# Substitutions in an antibody Fv against streptococcal chorismate mutase

The target was chorismate mutase from Streptococcus, an enzyme that converts chorismate to prephenate in aromatic amino acid biosynthesis. The site was mostly helical and rich in charged residues, with a loop stretch offering exposed backbone and nonpolar side chains.

Target sequence, possibly a single domain of the enzyme: MELEKIRQEIDSIDKELVRLLERRMHCVEDVIRYKETHQNPVLDRAREDEVLANVAGLVQEKRYEETILATYRDLMKRSRGYQADQLDAD

Starting Fv: VH: QVQLVQSGAEVKKPGASVKVSCKGSGYNFTKSITHWVRQAPGQRLEWIGEIYNFQSFAKYNQKFKGRVTLTVDISASTAYMELSSLRSEDTAVYYCARQDFLGDYGSFDIWGQGTLVTVSS VL: DVVMTQSPLSLPVTPGEPASISCRSSQSILKHSLHNTVNWYLQKPGQSPQLLIYGISNRASGVPDRFSGSGSGTDFTLKISRVEAEDVGVYYCMQSSDDSMTFGQGTKVEIK

Structure prediction before any mutation:
């Protein structure tokens, strides 16, 4: 398989990934609005560990598991940061 | 240059209260969690509680709930721990410690120098 | 609450030799947990604690390669491959969780 064709497939996949990430961020915005009216910490340690356990369960090709879990750890870290920025109003 | 600087030693009588300050510098104070830990003479470290600096949201070790209050003054980059109804067994060195909010694994990567609180009659 | 039990509580060492400290949790730590995990601290004489190892096996910034952490389930280990005189002090394991942070009893490492 030619490298240019491989890169075109990755580019196509990345379009879907960005769309899904934006959809996920809309949910994060809903979470922020909920937290503005409720006493919830931005960092929910038990929930984040639950998400990682669920993601590990979704991985079928285990040789990718470490990479996919590392990606999700970064995704959750960035979501926490965004939530903190939006809630840091004093 | 990242550091936490605590207030000086205190001597208190039983039944009084003490308020220890912890000033952070060299990092983004609002994007941090401040933990409080104490160590009585010859004893292990004992976690008191944490506060999410930007939210002023606190969680407490149940052992201290009702006697401890954690607060933050964001404009002064300073966290406070107030312990009330002091007893002689509260004599300890009190530490503040930082968890970077975006950091890993609930680790306390920066510690204050400690504040000796002595409770004696 | 979680109980963390360290062994040994006192560890006299000769410089240049290896040292090993065990820590046992009363509750199992899941393989992929990010927050429910074990961290290690060193409190040198007269000093505040300092972070050595986080997330079971990651060295904190500035910590020498002679320190390593490992473990799974309920059993965790800190190893010093070649003890140096500056390594004396009390070593604590800590389990972090959503509800609490729990330290072990400490292991006092000293030169014999």
């Amino acid at each position: 398989m030619e490298l240019e064709k491989i890169r075109q497939e990755i580019d196509s996949i990345d379009k879907e990934l960005v769309r899904l990430l934006e959809r996920r961020m809309h949910c994060v915005e809903d979470v922020i609005r909920y937290k503005e009216t409720h006493q919830n910490p931005v960092l929910d340690r038990a929930r984040e560990d639950e998400v990682l356990a669920n993601v590990a369960g979704l991985v079928q090709e285990k040789r990718y598991e470490e990479t996919i879990l590392a990606t999700y750890r970064d995704l959750m870290k960035r979501s926490r940061g965004y939530q903190a920025d939006q809630l840091d109003a004093d | 240059q990242v550091q936490l600087v605590q207030s000086g030693a205190e001597v208190k009588k039983p039944g009084a209260s003490v308020k220890v300050s912890c000033k952070g510098s060299g990092y983004n104070f609002t994007k941090s969690i401040t933990h409080w830990v104490r160590q009585a003479p010859g004893q292990r470290l004992e976690w008191i509680g944490e506060i999410y600096n930007f939210q002023s949201f606190a969680k407490y070790n149940q052992k201290f709930k009702g006697r401890v209050t954690l607060t933050v003054d964001i404009s002064a980059s300073t966290a406070y721990m107030e312990l009330s109804s002091l007893r002689s067994e509260d004599t300890a060195v009190y530490y503040c410690a930082r968890q970077d909010f975006l950091g890993d694994y609930g680790s306390f990567d920066i510690w204050g120098q400690g504040t000796l609180v002595t409770v004696s009659s | 609450d979680v109980v963390m039990t360290q062994s040994p509580l006192s560890l006299p060492v000769t410089p240049g030799e290896p040292a090993s400290i065990s820590c046992r949790s009363s509750q199992s730590i899941l393989k992929h947990s990010l927050h429910n995990t074990v961290n290690w601290y060193l409190q040198k004489p007269g000093q505040s604690p300092q972070l050595l190892i986080y997330g079971i096996s990651n060295r904190a910034s500035g910590v020498p390669d002679r320190f390593s952490g490992s473990g799974s389930g309920t059993d965790f280990t800190l190893k010093i491959s070649r003890v140096e005189a500056e390594d004396v002090g009390v070593y604590y394991c800590m389990q972090s969780s959503d509800d609490s942070m729990t330290f072990g009893q400490g292991t006092k490492v000293e030169i014999k």

Every structure and binding effect described here was predicted by computation, and none was measured. Binder residues are marked VH or VL, and unmarked residues belong to the target. Numbering runs sequentially along each chain and follows no antibody scheme. Each step was compared with the reference, meaning the best design up to that point, beginning with the starting Fv.

## 1. VH I33→D

VH I33→D, in CDR-H1, scored far below the reference. The isoleucine had only grazed L43 and R45, and the variant could not be placed reliably on the target. Such light contacts did not explain the loss, though a charge may have been costly in a sheltered position.

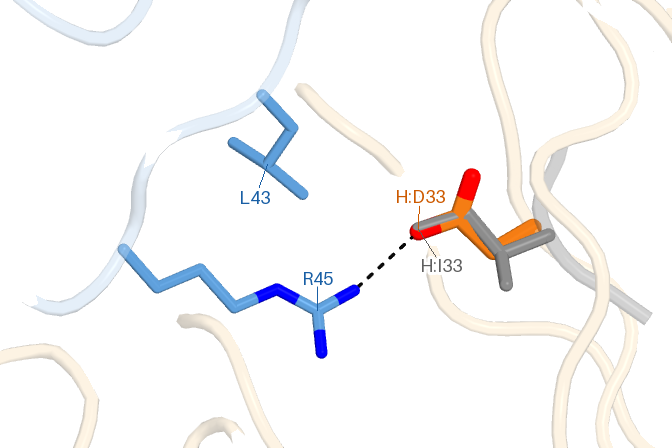
VH I33→D near L43 and R45, with the old side chain in gray, the new one in orange and target residues in blue. Throughout, dashed lines are the polar contacts of just the one model drawn; a bond that most other predictions lack is treated as absent in the text.

## 2. VH E50→D

With VH E50→D in CDR-H2, the modelled interaction got weaker. The glutamate had formed a salt bridge with R45, and the variant gave no dependable structure of the complex. Since aspartate keeps the charge but is a methylene shorter, reach was probably what it lacked.

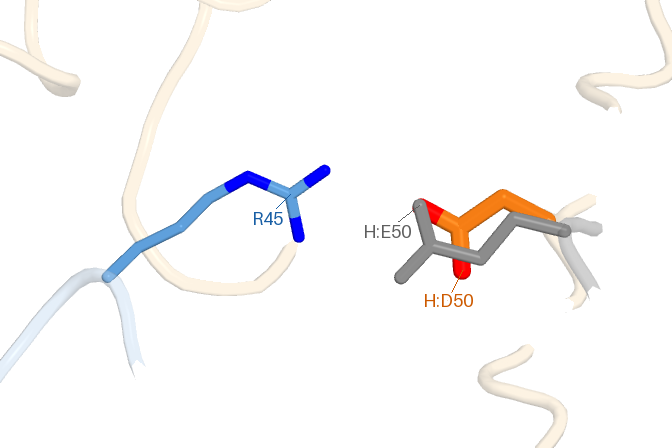
VH E50→D beside target R45.

## 3. VH Q55→Y and VH K59→Y

The CDR-H2 pair VH Q55→Y and VH K59→Y was far inferior by the score. VH Q55 had hydrogen-bonded to the backbone of N40 and V42 while resting against P41, and VH K59 had sat close to the like charge of R45. Any relief of that repulsion was apparently outweighed, but the variant's placement was uncertain and the two effects could not be separated.

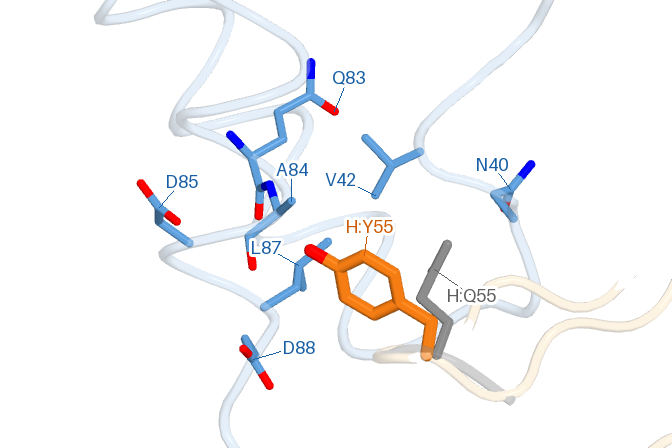
VH Q55→Y, with the variant overlaid on the reference pose, near N40, V42, A84 and L87.

## 4. VH Q55→M

On its own, VH Q55→M made the modelled interaction much weaker, and no reliable binding mode emerged. Methionine is about as long as glutamine but lacks its amide. This suggested that the hydrogen bonds to the N40 and V42 backbone mattered more than filling the space beside P41.

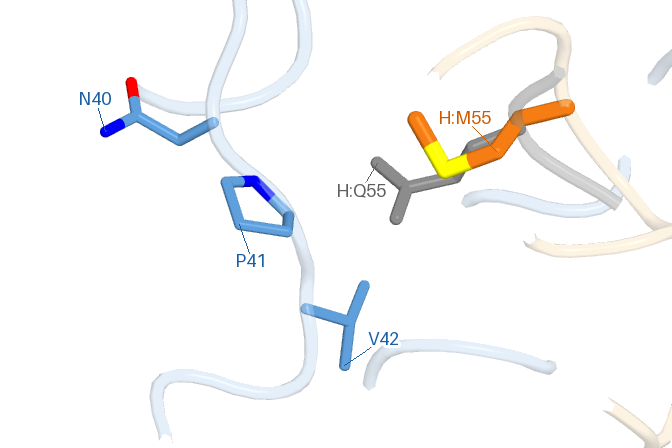
VH Q55→M, superimposed on the reference pose, with N40, P41 and V42.

## 5. VH F57→I and VL D98→H

Together, VH F57→I in CDR-H2 and VL D98→H in CDR-L3 scored above the reference, and both were carried forward. Where the phenylalanine had touched P41, the isoleucine lay along Q39, N40 and P41. The histidine kept the aspartate's packing against R45 and A46, removed a negative charge near D44 and added a hydrogen bond to D49. Nearby, VL S33 gained a hydrogen bond to D49 as VL N36 lost its backbone bond to that residue. Better loop packing and less repulsion were both plausible causes.

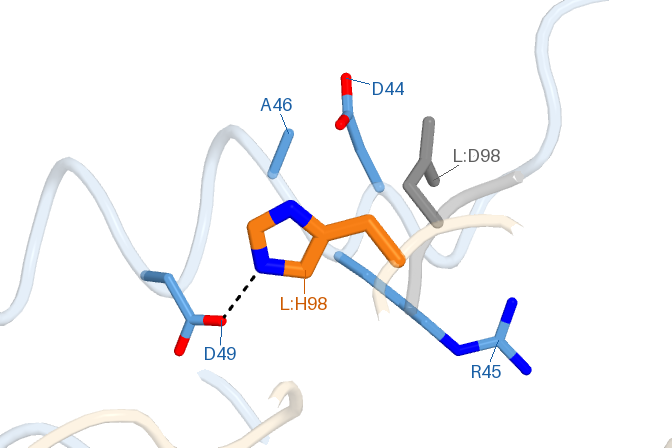
VL D98→H among D44, R45, A46 and D49.

## 6. VL H98→R

VL H98→R was inferior to the new reference by the score. Arginine touched only A46, giving up the histidine's contacts with R45 and D49. The VL S33 bond to D49 and a salt bridge from VH D104 to R80 also went, although the VL N36 backbone bond returned. A long cation probably fitted less well beside R45 than a compact, largely neutral ring, and the histidine stayed.

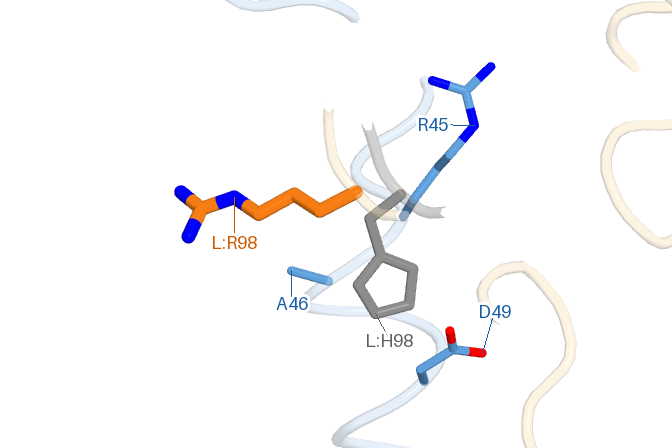
VL H98→R with R45, A46 and D49.

## 7. VH Q99→W and VH D104→W

The CDR-H3 substitutions VH Q99→W and VH D104→W left the design scoring far below the reference. The glutamine had hydrogen-bonded to R45, and the aspartate had formed salt bridges with K77 and R80. The new complex could not be modelled with confidence. Lost polar pairing or added bulk at either position could have been responsible.

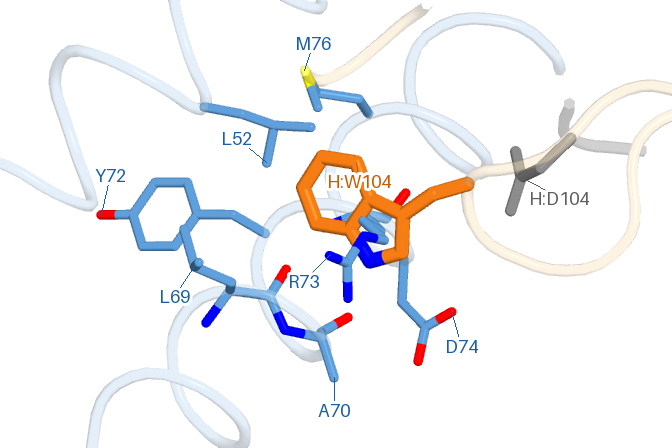
VH D104→W, with the variant laid over the reference pose, near L52, L69, R73 and M76.

## 8. VH T30→F and VL H35→G

The modelled interaction got much weaker with VH T30→F in CDR-H1 and VL H35→G in CDR-L1. The threonine had merely brushed D88, whereas the histidine had packed against R45, E48 and D49, bonding to E48 and, through its backbone, to D49. Losing the histidine seemed the likelier cause, but it was not tested alone and the variant's position on the target was unresolved.

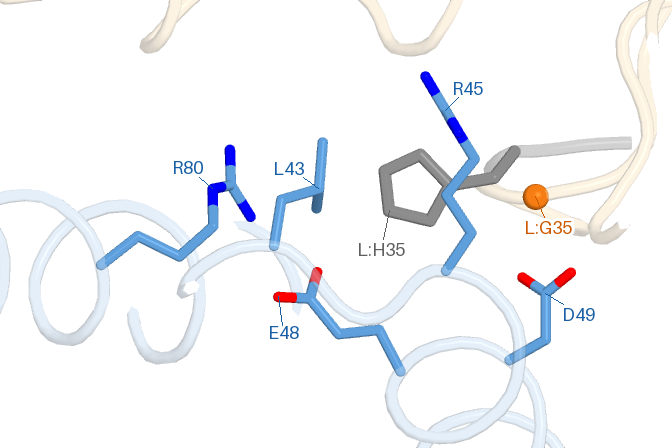
VL H35→G with L43, R45, E48, D49 and R80.

## 9. VH F101→L

VH F101→L, in CDR-H3, was superior by the score and entered the reference. The phenylalanine had lain against V42, L43, R80 and A84. Leucine kept only the V42 packing and the bond from its own backbone to R80. VH K31 also lost contact with A84, and VH Y52 lost a hydrogen bond to R45. These losses did not account for the gain, although the smaller side chain may have fitted with less strain.

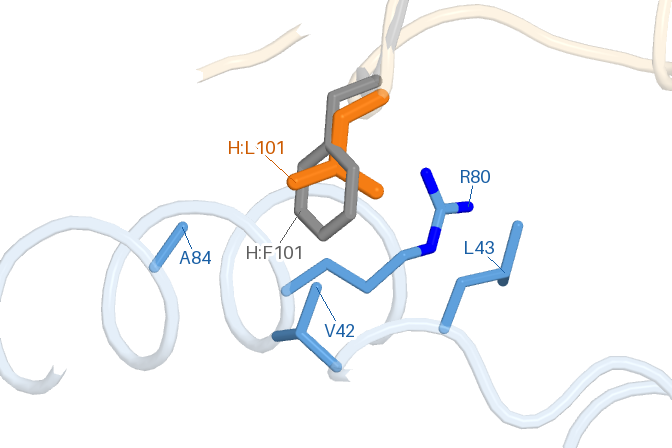
VH F101→L among V42, L43, R80 and A84.

## 10. VH T30→K and VH F54→L

With VH T30→K in CDR-H1 and VH F54→L in CDR-H2, the modelled interaction got stronger, and both were kept. Lysine replaced the threonine's hydrogen bond to D88 in the reference with a salt bridge and packing. Leucine gave up V42 but still met A84, L87 and D88, and VH K31 regained A84. The new charge pair was a reasonable explanation, though its share could not be separated from the leucine's.

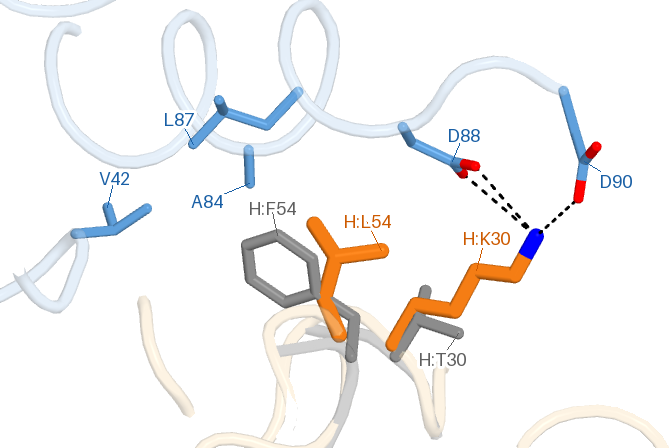
VH F54→L and VH T30→K near V42, A84, L87 and D88.

## 11. VH Q55→Y and VH G103→E

Combining VH Q55→Y with VH G103→E in CDR-H3 gave a design far inferior by the score. Tyrosine leaned on Q39 and N40 without the glutamine's bonds to the target backbone. The glycine's backbone bond to R80 gave way to a glancing contact, with no salt bridge from the glutamate. VH K30 and VH L54 both lost packing, and VH D104 came near the like charge of E48. The result was consistent with a need for VH Q55, though either substitution could have hurt.

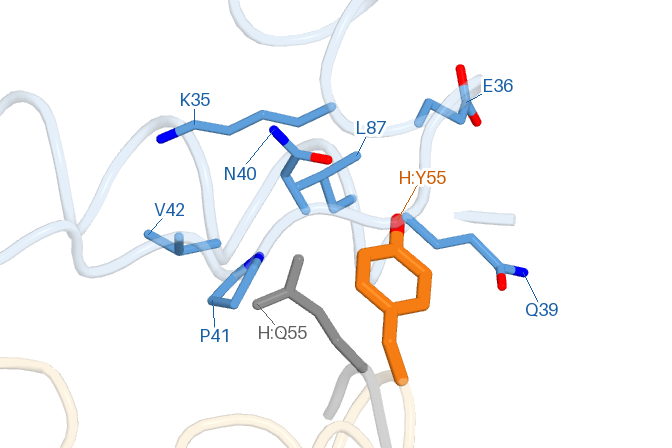
VH Q55→Y beside Q39, N40, P41 and V42.

## 12. VH L54→V and VH L101→Y

VH L54→V with VH L101→Y scored below the reference. The shorter valine held L87 and D88 but lost A84, which the tyrosine picked up while retaining the V42 and R80 contacts. VH L102 shifted from R80 to K77, and VH Q55 reached L87. Restoring an aromatic ring may have undone the benefit of step 9, or valine may have been too short.

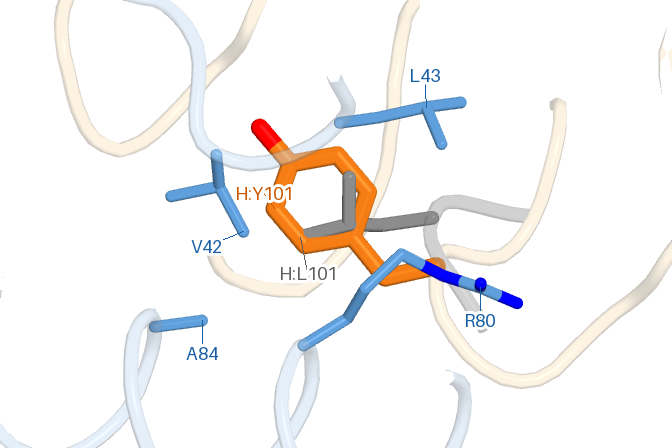
VH L101→Y with V42, L43, R80 and A84.

## 13. VH G106→N

VH G106→N, in CDR-H3, scored about level with the reference and was not retained. Glycine had made no consistent contact, while asparagine packed against R45 and hydrogen-bonded to it. However, the VH D104 salt bridge to R80 and the VL L34 contact with L52 disappeared, so gains and losses may have cancelled.

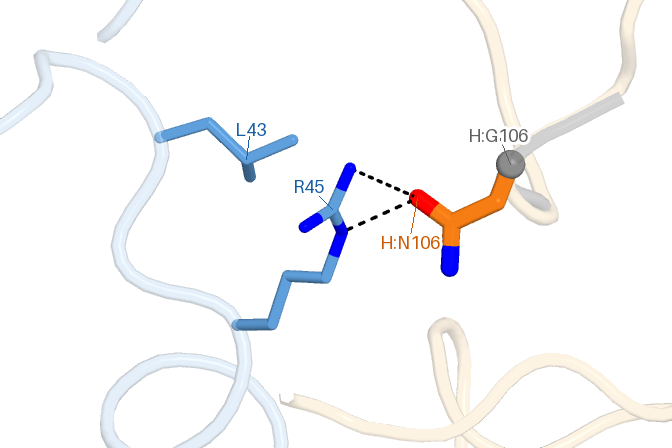
VH G106→N near L43 and R45.

## 14. VL M101→F

The modelled interaction was essentially unchanged by VL M101→F in CDR-L3, so the methionine stayed. A marginal contact with R45 became definite packing. With R45 already well surrounded, further coverage seemed to add little.

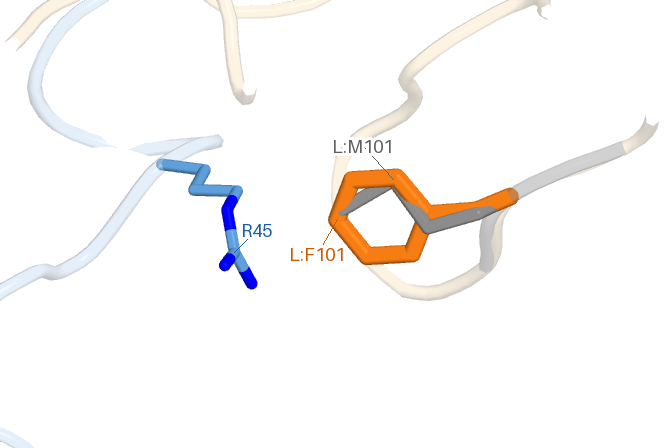
VL M101→F next to R45.

## 15. VH Q99→G and VL H32→N

VH Q99→G, paired with VL H32→N in CDR-L1, scored far below the reference. Glycine lost the hydrogen bond to R45, and asparagine kept the histidine's contact with L69 but not with E65. VL H35 also came away from L43. The missing bond to R45 was a plausible cause, as was the thinner packing against the helix.

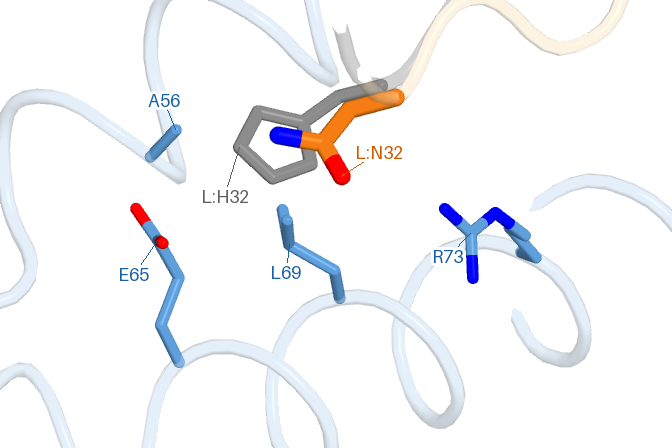
VL H32→N with A56, E65, L69 and R73.

## 16. VH Q99→D and VL S33→H

A much weaker modelled interaction followed VH Q99→D and the CDR-L1 substitution VL S33→H. Despite a charge complementary to R45, the aspartate made no lasting target contact, perhaps because it was too short. Histidine touched D49 without the serine's hydrogen bond. VH Y52 lost its bond to the L43 backbone, and new contacts from VH L102 to G81 and from the VL N36 backbone to D49 evidently did not compensate.

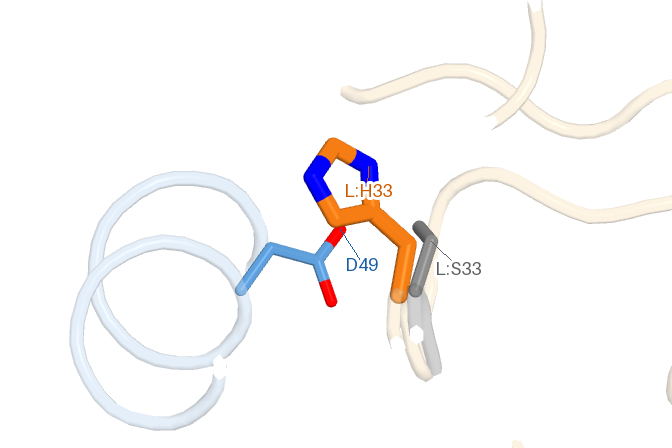
VL S33→H beside D49.

## 17. VH Q55→F and VL S33→A

By the score, VH Q55→F with VL S33→A was far inferior. Both traded hydrogen bonds for simple packing, phenylalanine against Q39 and alanine against D49. VH L54 lost A84 and D88, and VH I57 lost Q39, while the VL N36 backbone bond to D49 reappeared. The missing polar groups probably drove the decline, in unknown proportions.

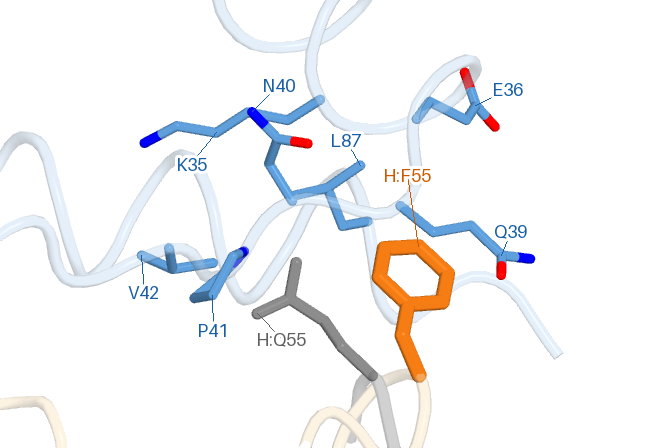
VH Q55→F near Q39, N40, P41 and V42.

## The resulting design

The best design was the reference set in step 10, which scored far above the start. It carried VH T30→K, VH F54→L, VH F57→I, VH F101→L and VL D98→H, and its interface was predicted with confidence.

Final Fv: VH: QVQLVQSGAEVKKPGASVKVSCKGSGYNFKKSITHWVRQAPGQRLEWIGEIYNLQSIAKYNQKFKGRVTLTVDISASTAYMELSSLRSEDTAVYYCARQDLLGDYGSFDIWGQGTLVTVSS VL: DVVMTQSPLSLPVTPGEPASISCRSSQSILKHSLHNTVNWYLQKPGQSPQLLIYGISNRASGVPDRFSGSGSGTDFTLKISRVEAEDVGVYYCMQSSHDSMTFGQGTKVEIK

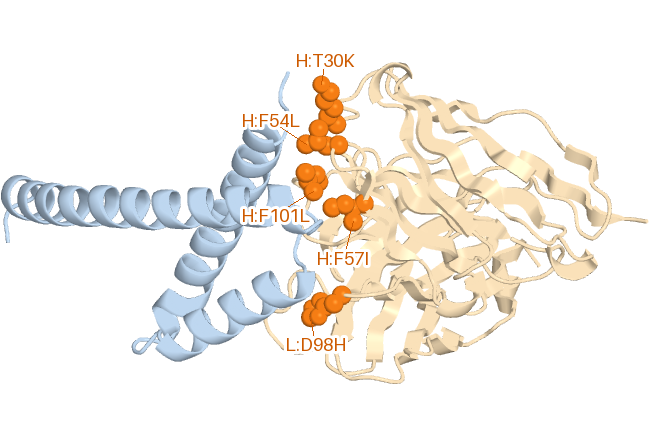
The whole final complex, with the target in pale blue, the binder in pale orange and side chains that differ from the start as orange spheres.

## What this target wanted from a binder

The predictions favored polar side chains of suitable length at the target loop and at R45. VH Q55 bonded to the backbone of N40 and V42, and VH Y52 to that of L43. VH E50 and VH Q99 held R45. Single substitutions supported glutamine at VH 55 and glutamate at VH 50. Every variant lacking VH Q99 scored far lower, though each carried a second change.

Around E48 and D49, the favored residues were compact hydrogen-bonding ones: VL S33, VL H35 and VL H98, the last preferred over arginine. Elsewhere, opposite charges paired VH D104 with K77 and R80, VH K31 with D85 and VH K30 with D88.

For packing, the predictions leaned toward medium aliphatic side chains over aromatic rings: leucine at VH 54 and VH 101, and isoleucine at VH 57. Only VH 101 showed this in isolation.

The predictions argued against aspartate in place of VH I33, a shorter acid at VH 50 and nonpolar or aromatic replacements for VH Q55. Paired substitutions also gave reason for caution about adding bulk at VH G103 or VH D104 and about removing VL H35. Extra contact with R45 brought no clear benefit, so keeping the existing hydrogen bonds and charge pairs appeared more useful than enlarging the interface.